# Substitutions in a nanobody against a siderophore-interacting protein domain

The nanobody covered an exposed strand, a neighboring helical patch and several flanking loops on its target, a siderophore-interacting protein C-terminal domain-containing protein from Micrococcales.

Target sequence: MLLSDVLPATIAWNPREGDSVLLGAVDADIAIAETVAATLPAKARGRIFLEVADASGIREFSAPGRVCVTWLRRDVGQSMRAAVDAWLAEMLPVEAEREHQVYAWVSGDRAAHALTSD

Starting nanobody: EVQLVESGGGVVQPGGSLRLSCAASGFTFSDQPIYWYRQAAGIERELIASIISEDTIKYVDSVKGRFTISRDNSENTMYLQMNSLRAEDTGLYYCAALVFGSGGGAYRLYWGQGTLVTVSS

Residues are numbered sequentially along each chain, without an antibody numbering scheme. Initially, CDR3 residues G105, Y107 and L109 made backbone hydrogen bonds with target V106, A104 and V102, while binder Y35, Y37, L47 and I52 lay against the helical patch. All structures, and all judgments of how a substitution affected binding, were computed rather than measured.

## 1. D31N/R108L

D31N/R108L was predicted to be harmful and was dropped. In CDR1, D31 had only grazed target H113, whereas R108 in CDR3 had rested on target Y103. The candidate could not be placed reliably on the target, and the two substitutions' effects could not be separated.

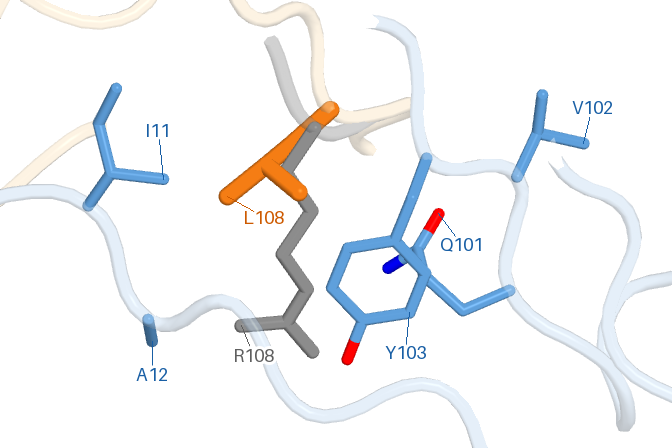
R108L, with the old side chain in gray, the new one in orange, and target residues including Q101 and Y103 in blue. Here and below, any dashes link polar atoms that lie close in one sampled model; the discussion ignores those that don't recur across predictions.

## 2. A106G/L109D

The CDR3 pair A106G/L109D was also predicted to harm the starting design. A106 had contacted target I11 and W13, and L109 had both paired with and packed against target V102. No dependable binding arrangement emerged. A charge beside valine or a more flexible loop could each have been responsible.

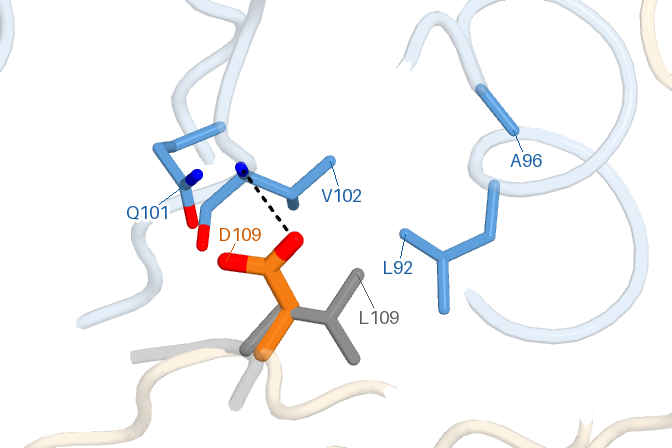
L109D beside target L92, A96 and V102.

## 3. L98F

L98F, in CDR3, was predicted to be harmless but offered no advantage, so the starting design stood. Phenylalanine kept leucine's contacts with target L88 and L92 and reached V102 and A104, while binder R108 gained target Q101. Wider contact alone was not enough.

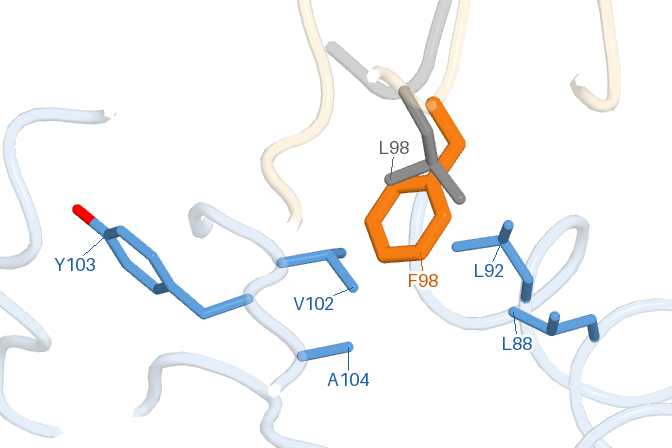
L98F among target L88, L92, V102 and A104.

## 4. Q32A

The prediction for Q32A in CDR1 was harmful, and it was rejected. Q32 had made no persistent target contact, yet the candidate's placement became uncertain. The contacts did not explain this result.

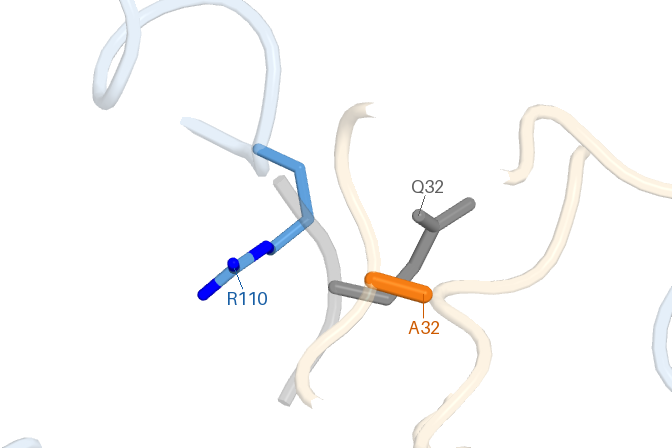
Q32A, overlaid on the earlier design's pose, near target R110.

## 5. G101M

G101M was predicted to be harmless, about level with the starting design, and was not retained. The CDR3 glycine had brushed target P8, T10 and I11. Methionine settled against I11 and binder R108 picked up target Q101, without evident benefit.

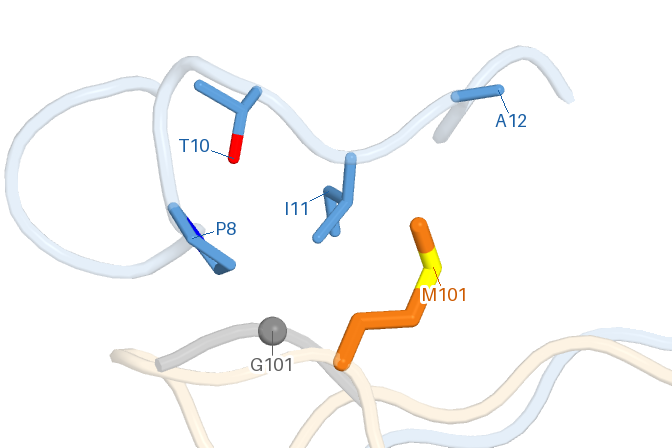
G101M near target P8, T10, I11 and A12.

## 6. G101F/A106P

Together, G101F/A106P were predicted to be harmful and were discarded. Both positions had faced the target's N-terminal loop, G101 loosely and A106 against target I11 and W13. No reliable complex was obtained. The ring may have been too bulky, or proline may have distorted the paired CDR3 strand.

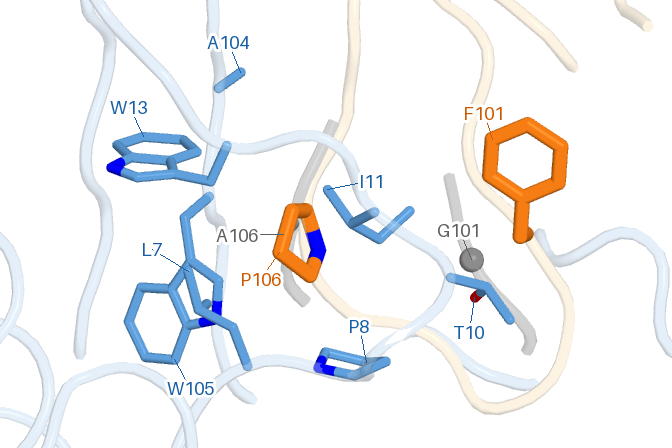
G101F/A106P with target P8, I11, W13 and W105.

## 7. F100E

F100E was predicted to be helpful and became the best design so far. In CDR3, F100 had lain against target R110; glutamate instead sat near the like-charged target D109, which by itself would not explain a gain.

The nanobody also shifted. Binder Y94 reached target R98, binder S102 made a backbone hydrogen bond to target T10, and binder A106 met target P8, while binder L98 left target L92. The benefit may have come from this repositioning.

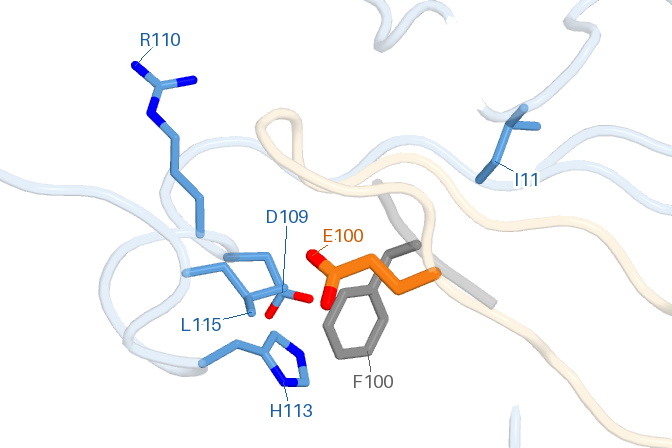
F100E near target D109, R110 and H113.

## 8. Y107L

Against this new best design, Y107L was predicted to be strongly harmful. Besides pairing with the backbone of target A104, the CDR3 tyrosine had packed against A104 and D109 and hydrogen-bonded to D109. The candidate had no trustworthy placement, plausibly because leucine lacks both ring and hydroxyl. Tyrosine stayed.

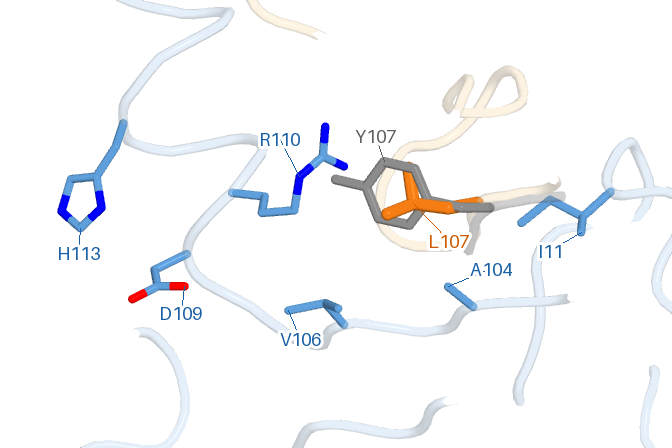
Y107L beside target A104, V106 and D109.

## 9. Y35F

Y35F, which removed a CDR1 hydroxyl, was predicted to be harmful and was set aside. Tyrosine had hydrogen-bonded to the backbone of target L88; phenylalanine lay against target L92 and P93 instead. Binder Y37 gained target A96, but binder Y94 and W111 lost target R98, and binder R108 traded its hydrogen bond to target Q101 for packing. The new contacts apparently did not offset these losses.

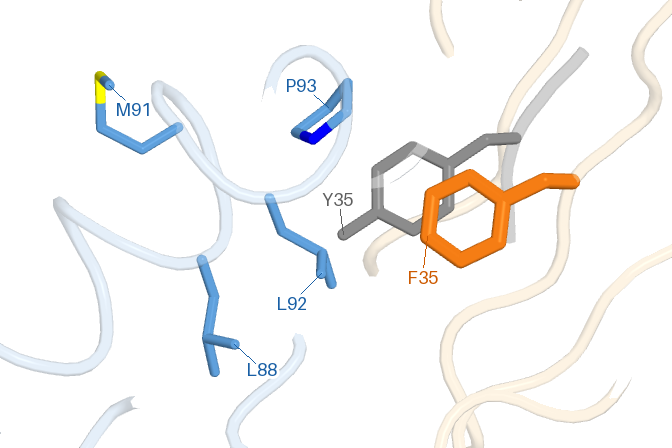
Y35F beside target L88, L92 and P93.

## 10. L98Y

L98Y was rejected, with a strongly harmful predicted effect. Leucine had contacted target L88, and the tyrosine candidate could not be positioned with confidence. Since phenylalanine had been tolerated in the starting design, the likely difficulty was burying a hydroxyl among nonpolar residues.

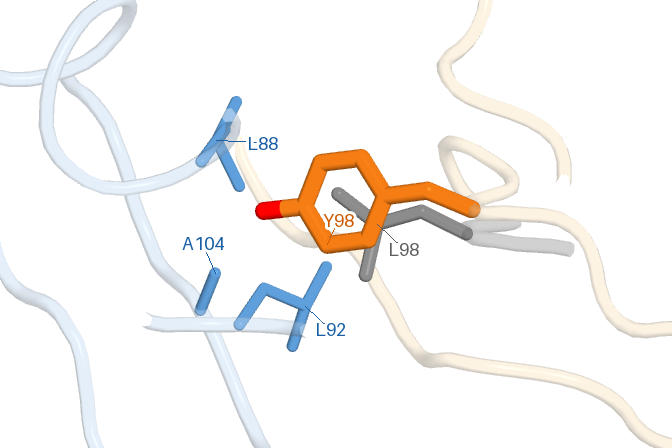
L98Y among target L88, L92 and A104.

## 11. G105K

G105K was likewise predicted to be very harmful and was not kept. The CDR3 glycine had paired with the backbone of target V106. With lysine, no well-defined complex formed in the model, suggesting little room for a long side chain or a need for glycine's backbone freedom.

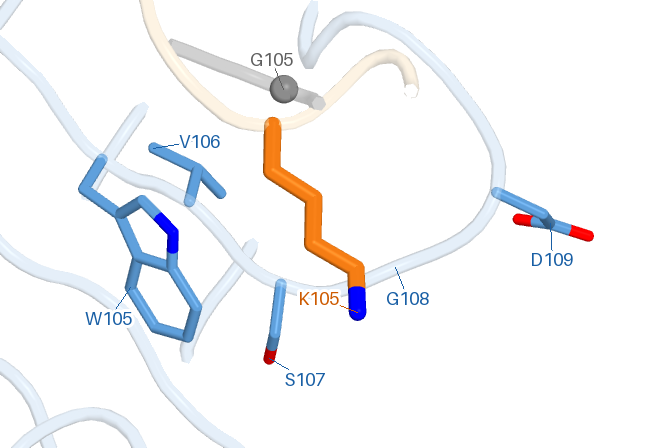
G105K near target W105, V106 and D109.

## 12. A106G

On its own, A106G was predicted to be harmful, so alanine remained. Its methyl group had rested on target P8 in the best design so far. The candidate's placement was uncertain; glycine may have removed a small nonpolar anchor and loosened the strand.

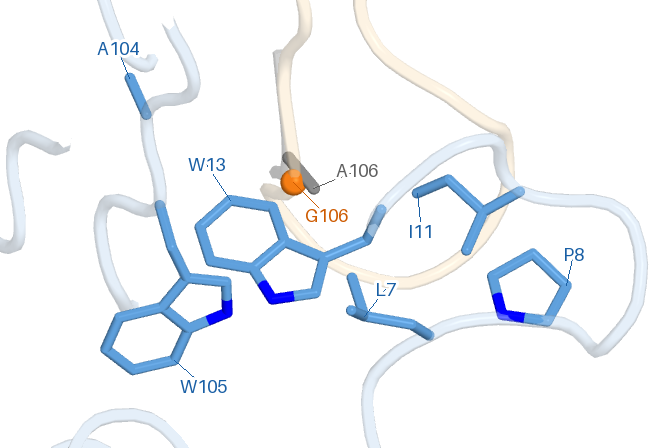
A106G near target P8, I11 and W13.

## 13. I52Y

I52Y in CDR2 was predicted to be helpful and was carried forward with F100E. Isoleucine had contacted target A89. Tyrosine kept that contact, extended to target L88 and D85, and hydrogen-bonded to D85. A ring with a polar tip seemed to suit this edge of the nonpolar patch.

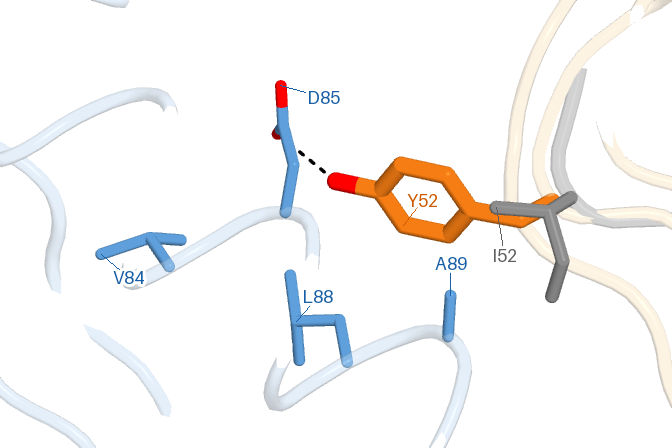
I52Y beside target D85, L88 and A89.

## 14. G101L

G101L, predicted to be helpful, joined the best design so far. Where glycine had skimmed the target's N-terminal loop, leucine nestled against target P8, A12 and W13. Binder R45 gained target E97 and binder R108 hydrogen-bonded to the backbone of target A12, although binder S102 lost its bond to target T10. Branched leucine may have fitted better than methionine, though that had been tried in an earlier background.

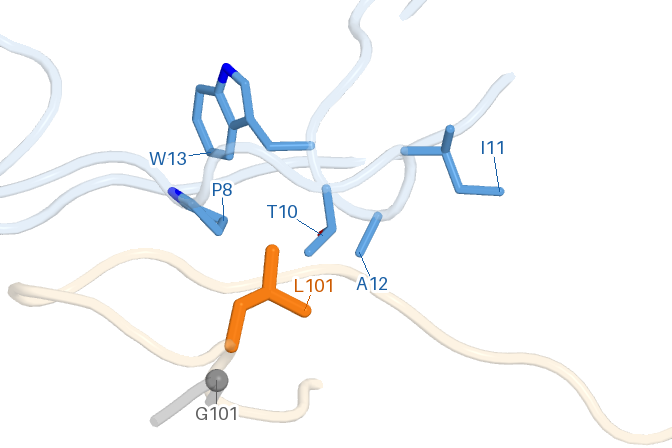
G101L beside target P8, A12 and W13.

## 15. E54D

Shortening a CDR2 side chain through E54D was predicted to be helpful, and the substitution was kept. Glutamate had lacked a stable contact, and aspartate only grazed target S117. Framework Y37 gained target A96 and E97, and framework R45 hydrogen-bonded to the backbone of target R98, while binder Y52 lost target D85 and L88. The benefit was probably indirect.

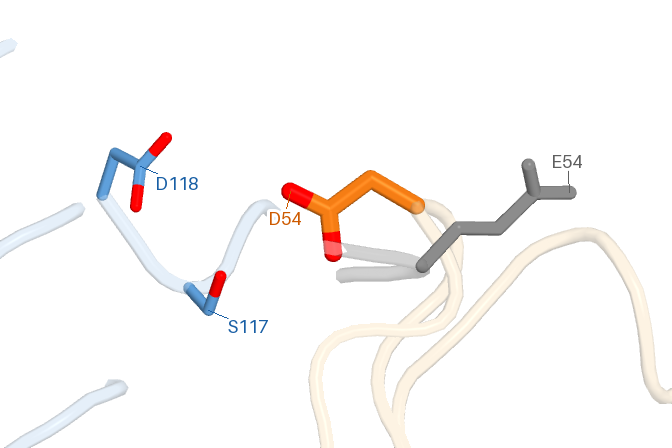
E54D near target S117 and D118.

## 16. Q32Y/L98F

Q32Y/L98F was predicted to be helpful, and both substitutions were adopted. Unlike glutamine, Y32 reached target A111. Binder L98 had contacted target L92, whereas F98 lay among target L88, L92, V102, Y103, A104 and L115, a largely nonpolar site suited to a ring. Binder R108 also regained a hydrogen bond to the backbone of target A12. L98F alone had been neutral, but in a different background, so neither substitution could be given the credit.

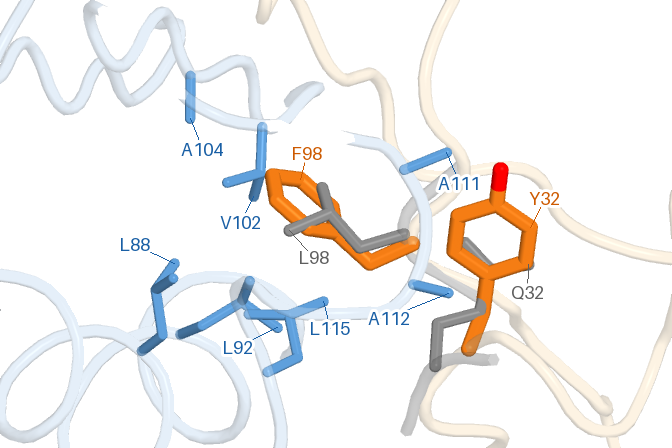
Q32Y/L98F with target L88, L92, V102, A111 and L115.

## 17. G105I

G105I was predicted to be strongly harmful and was discarded. Isoleucine preserved the backbone pairing with target V106 and packed against target W105, V106 and S107. However, binder G104 lost its backbone hydrogen bond to target W105, and binder Y107 lost both its bond and its packing with target D109. As with lysine, added bulk appeared to disturb the loop.

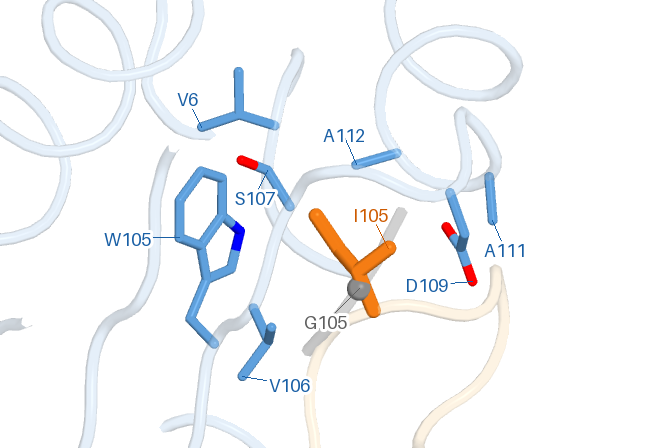
G105I beside target W105, V106, S107 and D109.

## 18. E100V

A large harmful effect was predicted for E100V, so glutamate stayed. By then E100 rested against target A111, whereas valine found no lasting contact. The nanobody shifted, separating binder Y35 from target P93 and binder Y37 from target A96 and E97. Position 100 again seemed to influence how the whole binder sat.

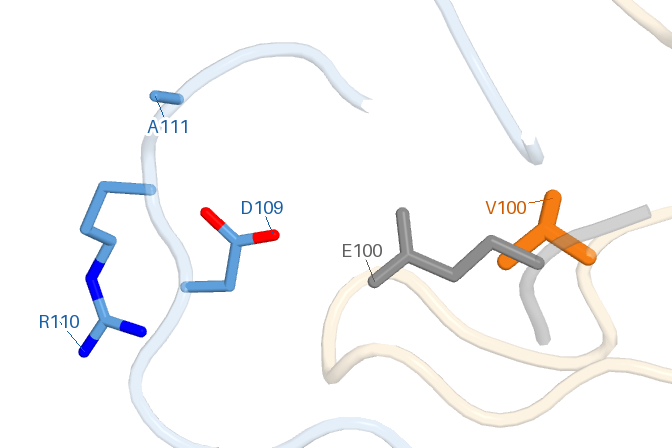
E100V near target D109, R110 and A111.

## 19. E100W

E100W was also predicted to be very harmful and was rejected. Replacing the glutamate beside target A111 left the complex poorly defined. Phenylalanine, valine and tryptophan had all fared worse than glutamate, suggesting a preference for a flexible, polar side chain.

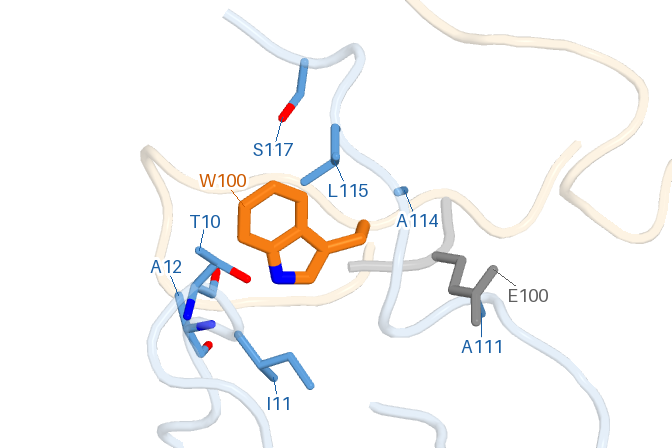
E100W near target I11, A111 and L115.

## The final design

The best design overall was candidate 16, carrying Q32Y/I52Y/E54D/L98F/F100E/G101L. It was predicted to be far better than the starting nanobody, and its interface was modelled with confidence.

Final nanobody: EVQLVESGGGVVQPGGSLRLSCAASGFTFSDYPIYWYRQAAGIERELIASIYSDDTIKYVDSVKGRFTISRDNSENTMYLQMNSLRAEDTGLYYCAAFVELSGGGAYRLYWGQGTLVTVSS

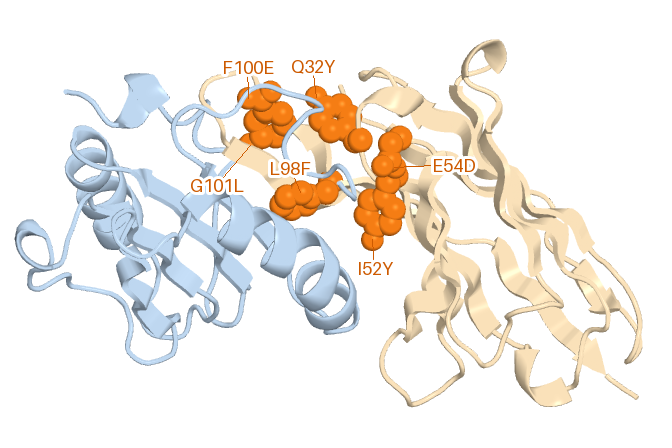
The final complex, with the target in pale blue, the binder in pale orange and the substituted side chains as orange spheres.

## What the target wants from a binder

The predictions favored a CDR3 strand paired with target V102, A104 and V106. On the binder, this meant glycine at 105, alanine at 106, a tyrosine at 107 that hydrogen-bonded to target D109, and probably a nonpolar residue at 109.

Around that strand, the favored design placed phenylalanine at 98 in the nonpolar site near target L88 and L92, leucine at 101 against target P8 and W13, and glutamate at 100 and tyrosine at 32 beside target A111. Binder Y35, Y37, R45 and L47 covered the helical patch. Tyrosine at 52 and aspartate at 54 were also preferred, although only D54 ended with a clear contact, a hydrogen bond to target S117.

The predictions disfavored bulk at binder position 105, glycine at 106, leucine at 107, alanine at 32, hydrophobic residues at 100, an added hydroxyl at 98 and a removed one at 35. Extra packing was a poor trade when it cost the hydrogen bonds around the paired strand.